Side-chain changes in an antibody Fv designed against a Fic family toxin

The target was the toxin component of a Fic family toxin-antitoxin system from Actinacidiphila glaucinigra. The site combined several helical segments with neighboring loops.

Target sequence: MSNEQPDHLHLEVPWLLQLAEQITGDPQANDFGPLFAAVSRHSAVAMGRDVYGSLWLKAGALLETLSRLRTLEHSNRQFALMAAIAFLQVNGHSVNFPPKEAAILVRDVAEGDKSVVDAARALRDWAAT

Starting Fv: VH: EVQLVESGGGLVQPGGSLRLSCAASGFKFFDKYFHWVRQAPGKGLEWVGWINTDTGNTDYADSVKGRFTISADTSKNTAYLQMNSLRAEDTAVYYCARRYNFMYYWGQGTLVTVSS VL: DIQMTQSPSSLSASVGDRVTITCRASQDVDFVLAWYQQKPGKAPKLLIYSNNILASGVPSRFSGSGSGTDFTLTISSLQPEDFATYYCQQWYDLNLTFGQGTKVEIK

Computed backbone of the complex, before any changes:
Amino acid sequence: MSNEQPDHLHLEVPWLLQLAEQITGDPQANDFGPLFAAVSRHSAVAMGRDVYGSLWLKAGALLETLSRLRTLEHSNRQFALMAAIAFLQVNGHSVNFPPKEAAILVRDVAEGDKSVVDAARALRDWAAT
Amino acid sequence: EVQLVESGGGLVQPGGSLRLSCAASGFKFFDKYFHWVRQAPGKGLEWVGWINTDTGNTDYADSVKGRFTISADTSKNTAYLQMNSLRAEDTAVYYCARRYNFMYYWGQGTLVTVSS
Amino acid sequence: DIQMTQSPSSLSASVGDRVTITCRASQDVDFVLAWYQQKPGKAPKLLIYSNNILASGVPSRFSGSGSGTDFTLTISSLQPEDFATYYCQQWYDLNLTFGQGTKVEIK
């Protein structure tokens, strides 16, 4: 695919592993596959265009992939939230989420009750402030 | 850098009144809530109340309800705790706290002593 | 309001010991729990947020575990500077509640 720079900074696998190190007990990565899946998904390009056309949709794709596919021995929901927030922050958006609603969102996404679009909408609403 | 500074503490007689201030500054985007938390000498932490600076809504712990009022001045990024009908058991260090995501930030506290 | 029950109320330990402190919530708070350290005359200092994420600048000998209603703070090798009182705090509701505190004394 084209190497033309998108408007967004994308996450990479080594950075995601570094992010996971903040979790106490340093859960070992059981499966690196979800990391590659998350990186490929949120940065995907098809027909010359981003598959996920906004930062919010890309953050939602990261959240869904990392919360549903088990990378770490434990704390994968927290990891998914950390990754989505970090992606938005590196792209210039501070997200100030209510803790209860964030825990519910990531649980619902992980269980299939909410989609990438639902996650994107929530993240956007929390960043509007 | 994030900073919360409480002020207005001092010595006051039972039945008296005192107003505390909490000025917030720094680079962080706190949520809309200011919280007051207190700690009596030798005791644990007790939540006092909060204000939502967008709506003006408040809530209070039962121990202070009806006697304490929280207000805010968003132009100064400052919250206030008006304490009326003070009792000896209100003697404490009073902290303000604010949240950014999963983190609460605290001031250094201001001492209120209620004594004859 | 969500009640937080912390135990033990105090403990004495030697430098190098492994120390555990427990906290129980009266209802499910998911992973939305923090641990604080407080030294005499100082404001509480955040150690661990979101159950088990280490706050910036906090030594890795501190760790958190648990979920839902039962949580544990562990100090893997107690140091002299860890003499302090420790509190758990739920972040799930706006009406904040704290555990009663655990005073850790160095023998």
């Amino acid at each position: 695919m084209s190497n033309e720079q998108p408007d967004h900074l994308h996450l990479e696998v080594p950075w995601l592993l570094q992010l996971a190190e903040q979790i106490t007990g340093d859960p070992q990565a059981n499966d690196f596959g979800p990391l590659f899946a998350a990186v490929s998904r949120h940065s995907a390009v098809a027909m010359g265009r981003d598959v996920y056309g906004s930062l919010w949709l890309k953050a939602g794709a990261l959240l869904e992939t990392l919360s549903r596919l088990r990378t770490l021995e434990h704390s994968n929901r927290q990891f998914a939230l950390m990754a989505a927030i970090a992606f938005l922050q590196v792209n210039g958006h501070s997200v100030n989420f209510p803790p209860k609603e964030a825990a519910i969102l990531v649980r619902d996404v992980a269980e299939g009750d909410k989609s990438v679009v639902d996650a994107a909408r929530a993240l956007r609403d929390w960043a509007a402030t | 850098e994030v900073q919360l500074v409480e002020s207005g503490g001092g010595l006051v007689q039972p039945g008296g009144s005192l107003r505390l201030s909490c000025a917030a500054s720094g680079f962080k985007f706190f949520d809309k809530y200011f919280h007051w938390v207190r700690q009596a000498p030798g005791k644990g932490l007790e939540w006092v109340g909060w204000i939502n600076t967008d709506t003006g809504n408040t809530d209070y712990a039962d121990s202070v309800k009806g006697r304490f009022t929280i207000s805010a001045d968003t132009s100064k990024n400052t919250a206030y705790l008006q304490m009326n009908s003070l009792r000896a058991e209100d003697t404490a260090v009073y902290y303000c706290a604010r949240r950014y995501n999963f983190m609460y930030y605290w001031g250094q506290g201001t001492l209120v002593t209620v004594s004859s | 309001d969500i009640q937080m029950t912390q135990s033990p109320s105090s403990l004495s330990a030697s430098v190098g010991d492994r120390v555990t402190i427990t906290c129980r919530a009266s209802q499910d708070v998911d992973f939305v729990l923090a641990w604080y350290q407080q030294k005499p005359g100082k404001a509480p200092k955040l150690l661990i947020y979101s159950n088990n994420i280490l706050a910036s600048g906090v030594p890795s000998r501190f760790s958190g575990s648990g979920s839902g209603t039962d949580f544990t703070l562990t100090i893997s090798s107690l140091q002299p500077e860890d003499f302090a009182t420790y509190y758990c705090q739920q972040w799930y509701d706006l009406n904040l509640t704290f555990g009663q505190g655990t005073k850790v004394e160095i023998k």

Binding outcomes rested on predicted structures, so both were computed rather than measured. Numbering ran sequentially along each chain, not by an antibody scheme. Each candidate was made from, and compared with, the best design so far, called the working design.

The first candidate carried light-chain N51->A, at a CDR-L2 position with no consistent target contact. For predicted binding, the change was beneficial, and it was kept. The alanine made no consistent contact either, but heavy-chain F102 gained packing against target I85, while heavy-chain N101 lost its backbone hydrogen bond to target N96 and light-chain V32 lost contact with target P99. The benefit was presumably indirect.

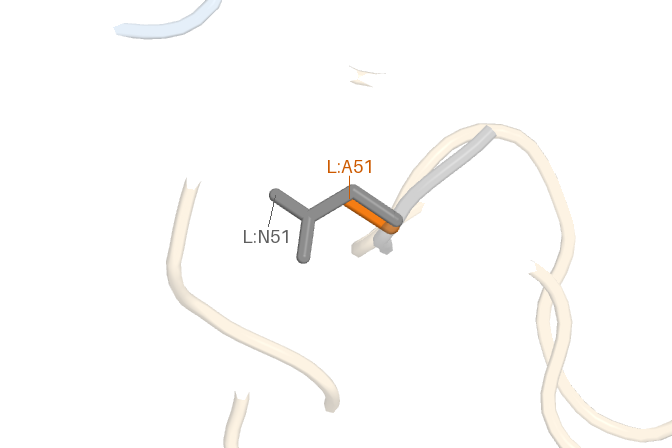
Light-chain N51->A, with the old side chain gray and the new one orange; target residues, otherwise blue, were too distant to draw. The close-ups each come from a single predicted structure, whose polar contacts are dashed; the description keeps to bonds found in a majority of the models.

Light-chain F31->D replaced a CDR-L1 ring that lay against target Q78, L81 and A103. Relative to the working design, predicted binding deteriorated sharply. No reliable pose emerged. A short, charged side chain probably could not cover this largely nonpolar helical patch.

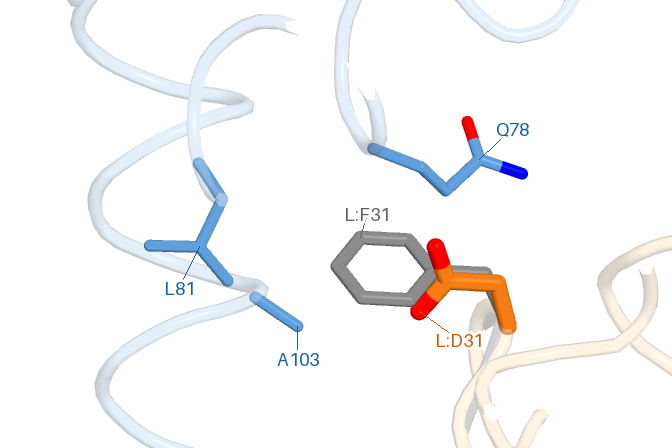
Light-chain F31->D, laid onto the earlier pose, with target Q78, L81 and A103.

Heavy-chain Y100->F removed the hydroxyl from a CDR-H3 tyrosine that hydrogen-bonded to target Q89. It seemed to leave modelled affinity about where it was, and was not adopted. The phenylalanine only grazed target Q89 and S94, while heavy-chain F29 gained packing against S94. The tyrosine's hydrogen bond was apparently dispensable.

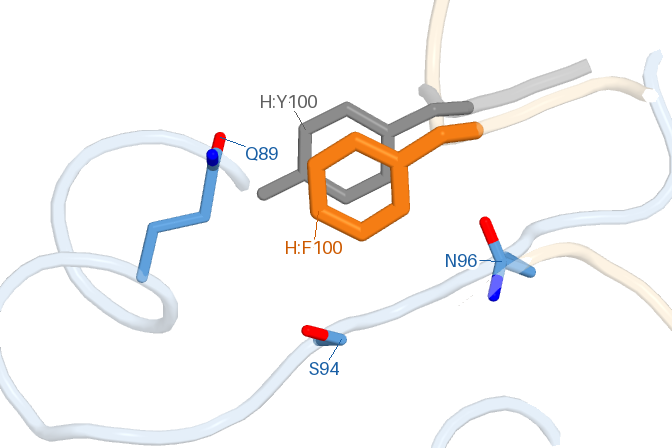
Heavy-chain Y100->F with target Q89, S94 and N96.

Heavy-chain Y100->F/N101->Q altered adjacent residues that each hydrogen-bonded to target Q89. Following these changes, the Fv was expected to bind more tightly, and it became the working design. Heavy-chain F100 rested against target S94, while Q101 kept the bond to target Q89, packed against I85 and bonded through its backbone to N96. Since Y100->F alone had been neutral, the gain pointed to glutamine, at least alongside F100. Its extra methylene may have added reach and packing while preserving an amide.

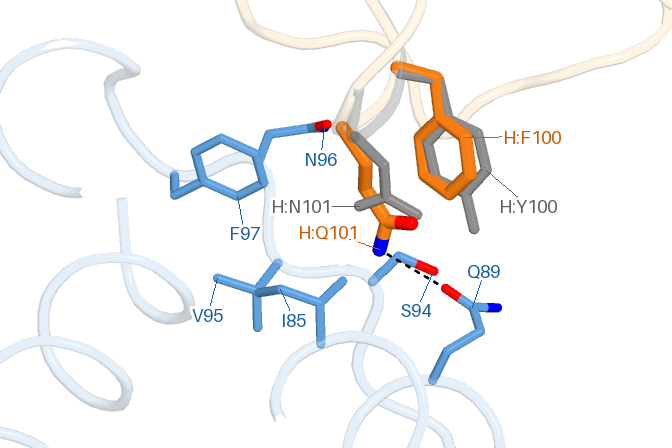
Heavy-chain Y100->F/N101->Q with target I85, Q89, S94 and N96.

Heavy-chain Q101->G removed the side chain that met target I85 and Q89, at a residue whose backbone bonded to target N96. For computed binding, this was very harmful. The complex could not be modelled with confidence. Glycine probably both gave up contacts and loosened CDR-H3.

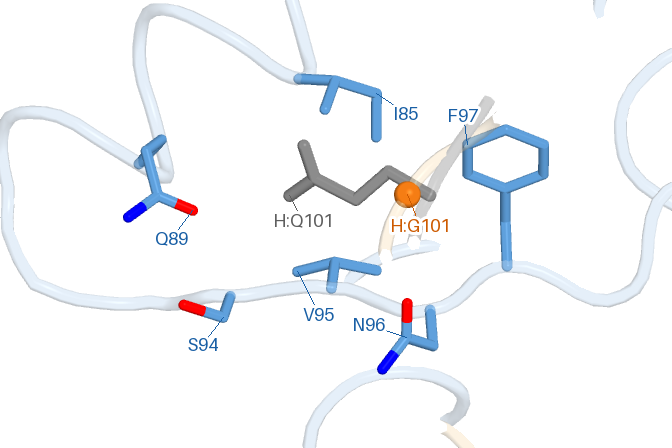
Heavy-chain Q101->G, laid onto the earlier pose, with target I85, Q89 and N96.

Heavy-chain F102->L replaced a CDR-H3 ring nestled among target L81, M82, I85 and F97. Against the working design, predicted binding fell steeply. No dependable pose was found. Leucine is also hydrophobic, so this patch may have required the size or flat face of phenylalanine.

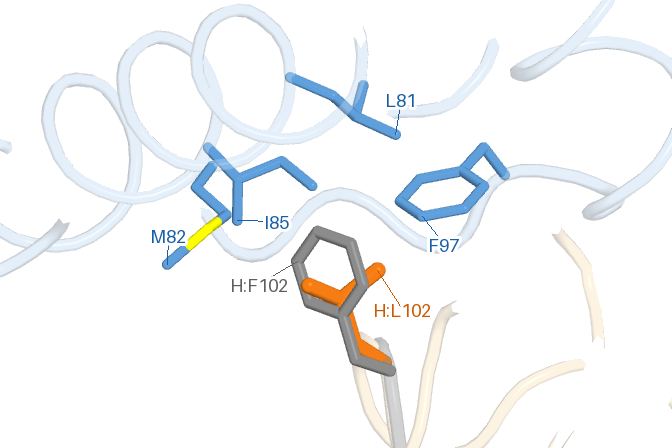
Heavy-chain F102->L with target L81, M82, I85 and F97.

Heavy-chain F102->H put a different ring at the position touching those same residues. It appeared to leave modelled affinity far lower. The pose was again uncertain. A smaller, polar ring seemed no substitute, suggesting that this patch favored bulk and hydrophobicity together.

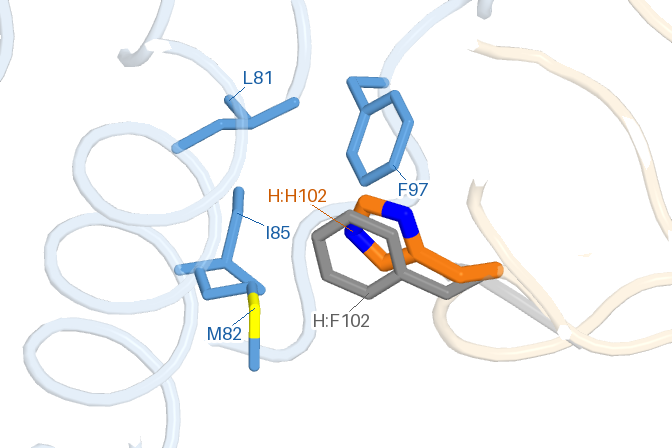
Heavy-chain F102->H, laid onto the earlier pose, with target L81, M82, I85 and F97.

Light-chain F31->H exchanged the ring lying on target Q78, L81 and A103. After this change, the Fv was predicted to bind much less tightly. Histidine retained only the Q78 contact. Heavy-chain F29 also lost its backbone bond to target N96, and heavy-chain Q101 lost its contacts with target I85 and Q89. Like aspartate, histidine was probably too small and polar for the leucine and alanine surface.

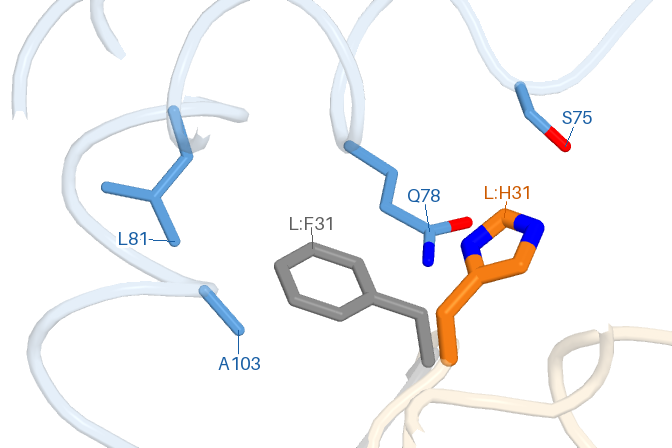
Light-chain F31->H with target S75, Q78, L81 and A103.

Heavy-chain F30->L/Q101->G changed residues whose backbones bonded to target N96, with the glutamine also contacting target I85 and Q89. For predicted binding, the pair was strongly detrimental. Glycine kept its backbone bond, but leucine hardly reached N96. Among other shifts, heavy-chain R99 gained a hydrogen bond to target N96 and heavy-chain F102 lost contact with target M82. Q101->G had been damaging alone and could account for the result, leaving the effect of F30->L unknown.

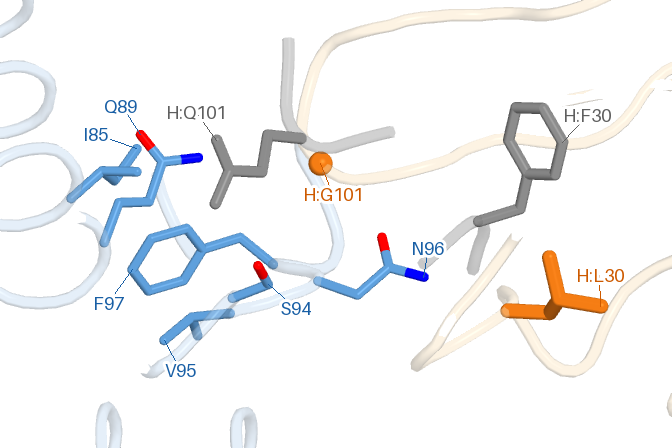
Heavy-chain F30->L/Q101->G with target I85, Q89 and N96.

Light-chain F31->L/N52->Q replaced both the ring on target Q78, L81 and A103 and a CDR-L2 asparagine hydrogen-bonded to target T24, S75 and Q78. Compared with the working design, computed binding deteriorated greatly. The Fv could not be placed reliably. Leucine may have covered too little surface, or glutamine may have overshot the asparagine's partners, but the effects could not be separated.

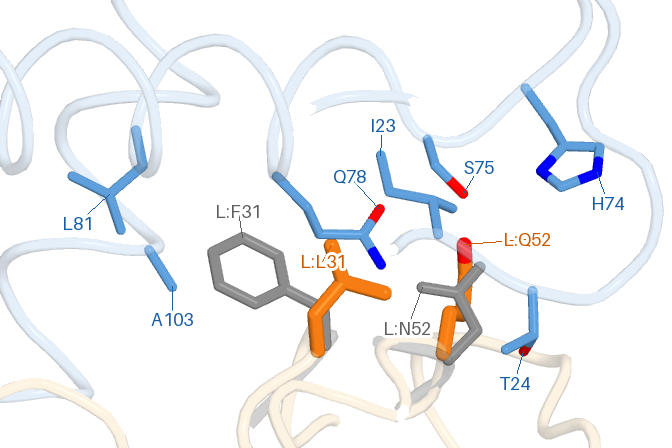
Light-chain F31->L/N52->Q, laid onto the earlier pose, with target T24, S75, Q78, L81 and A103.

Heavy-chain Q101->T substituted the residue contacting target I85, Q89 and N96. This seemed to leave predicted affinity much lower. There was no trustworthy pose to inspect. Threonine is polar but short and branched near the backbone, so it probably lacked the reach offered by asparagine and, more fully, by glutamine.

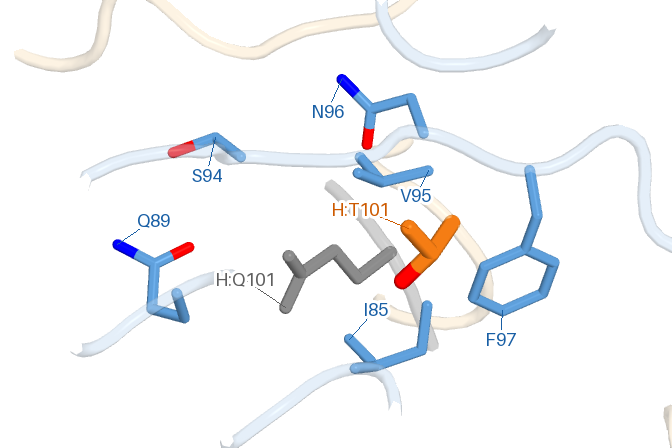
Heavy-chain Q101->T, laid onto the earlier pose, with target I85, Q89 and N96.

Light-chain W91->L replaced a CDR-L3 tryptophan that leaned on target F97 and P99. Following the change, the Fv was expected to bind more tightly, and it became the working design. Leucine only brushed P99. In the heavy chain, R99 gained a hydrogen bond to target N96, F100 packed against N96, and Q101 bonded to the backbone of target V95. Meanwhile, heavy-chain F30 lost its bond to N96, D31 its packing there, and Q101 its contact with target I85. Removing the bulky indole may have let CDR-H3 settle better along the target loop.

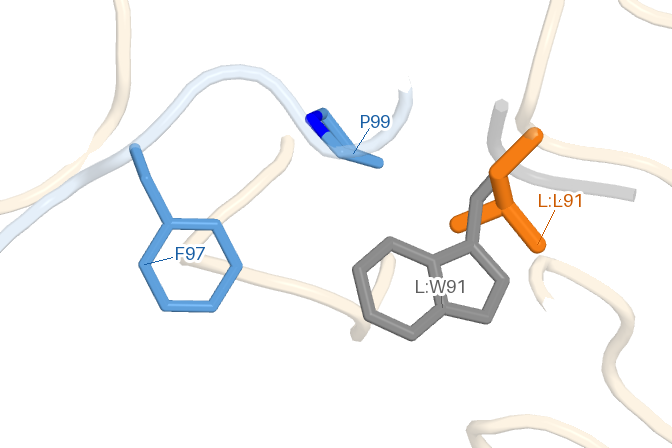
Light-chain W91->L with target F97 and P99.

Heavy-chain F30->N/light-chain L94->P changed a residue that now only skimmed target N96 and another with no consistent contact. Relative to the working design, predicted binding remained about the same, and neither change was kept. The asparagine bonded through its backbone to target N96 and touched target T129, while proline made no lasting contact. Heavy-chain R99 gained a backbone bond to N96 as heavy-chain F29 lost its own, so gains and losses may have balanced.

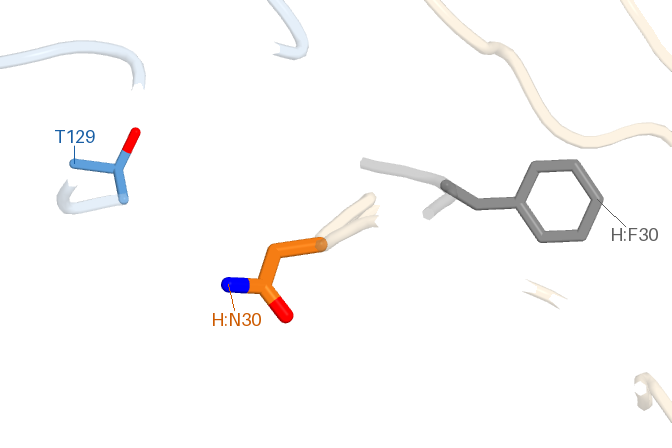
Heavy-chain F30->N with target T129, the old binder laid onto the new pose.

Light-chain V32->A shortened a CDR-L1 side chain that rested on target P99. It appeared to leave computed affinity far lower. No convincing pose was obtained. Valine's methyl groups may have been needed to meet the proline ring or to support neighboring light-chain F31.

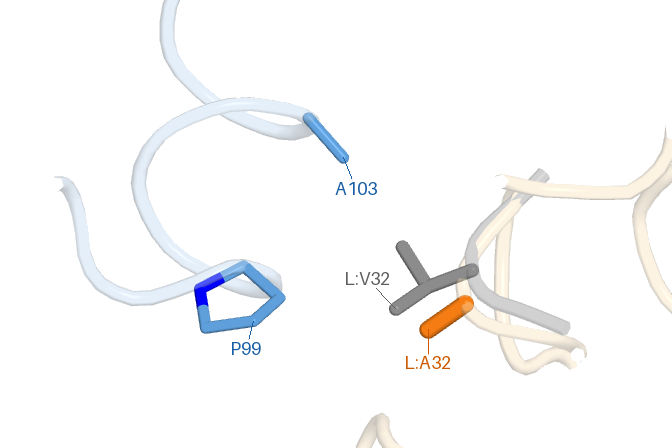
Light-chain V32->A, laid onto the earlier pose, with target P99 and A103.

Heavy-chain F100->Y/light-chain Y92->K altered one ring lying against target S94 and N96 and another against target K100. With these changes, the Fv was predicted to bind far less tightly. Its placement was uncertain. Tyrosine and phenylalanine had earlier been interchangeable at heavy-chain position 100, so a plausible cause was the new positive charge beside target K100, although no candidate isolated it.

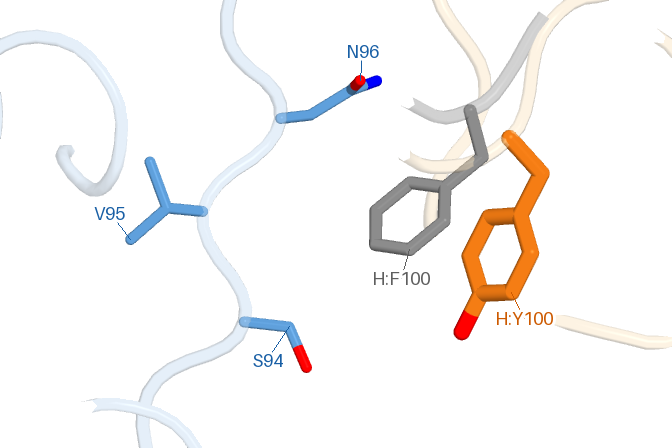
Heavy-chain F100->Y, laid onto the earlier pose, with target S94, V95 and N96.

The best design overall carried heavy-chain Y100->F/N101->Q and light-chain N51->A/W91->L. Its predicted binding was far better than that of the starting Fv, and its interface was modelled with confidence.

Final Fv: VH: EVQLVESGGGLVQPGGSLRLSCAASGFKFFDKYFHWVRQAPGKGLEWVGWINTDTGNTDYADSVKGRFTISADTSKNTAYLQMNSLRAEDTAVYYCARRFQFMYYWGQGTLVTVSS VL: DIQMTQSPSSLSASVGDRVTITCRASQDVDFVLAWYQQKPGKAPKLLIYSANILASGVPSRFSGSGSGTDFTLTISSLQPEDFATYYCQQLYDLNLTFGQGTKVEIK

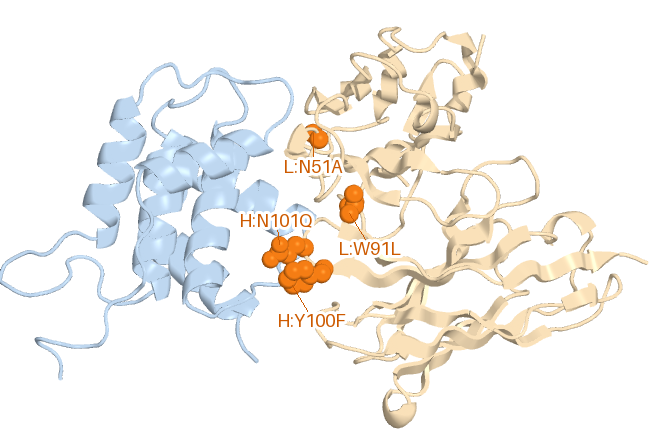
The final complex, with the target pale blue, the binder pale orange and side chains that differed from the start as orange spheres.

Taken together, the predictions favored phenylalanine at heavy-chain 102, against target L81 and F97, and at light-chain 31, against target Q78 and A103, with light-chain V32 beside target P99. Along the target loop from S94 to F97, they favored the long amide of glutamine at heavy-chain 101, next to an aromatic residue at 100 and the hydrogen-bonding R99. Light-chain N52 and L54 supplied backbone bonds to target T24 and Q22, and light-chain Y92 covered target K100, though none was changed alone. Smaller nonpolar residues were preferred at light-chain 51 and 91, where direct contact seemed unnecessary. The predictions argued against smaller or polar replacements for heavy-chain F102 and light-chain F31, glycine or threonine at heavy-chain 101, trimming light-chain V32 and, less certainly, placing a positive charge near target K100.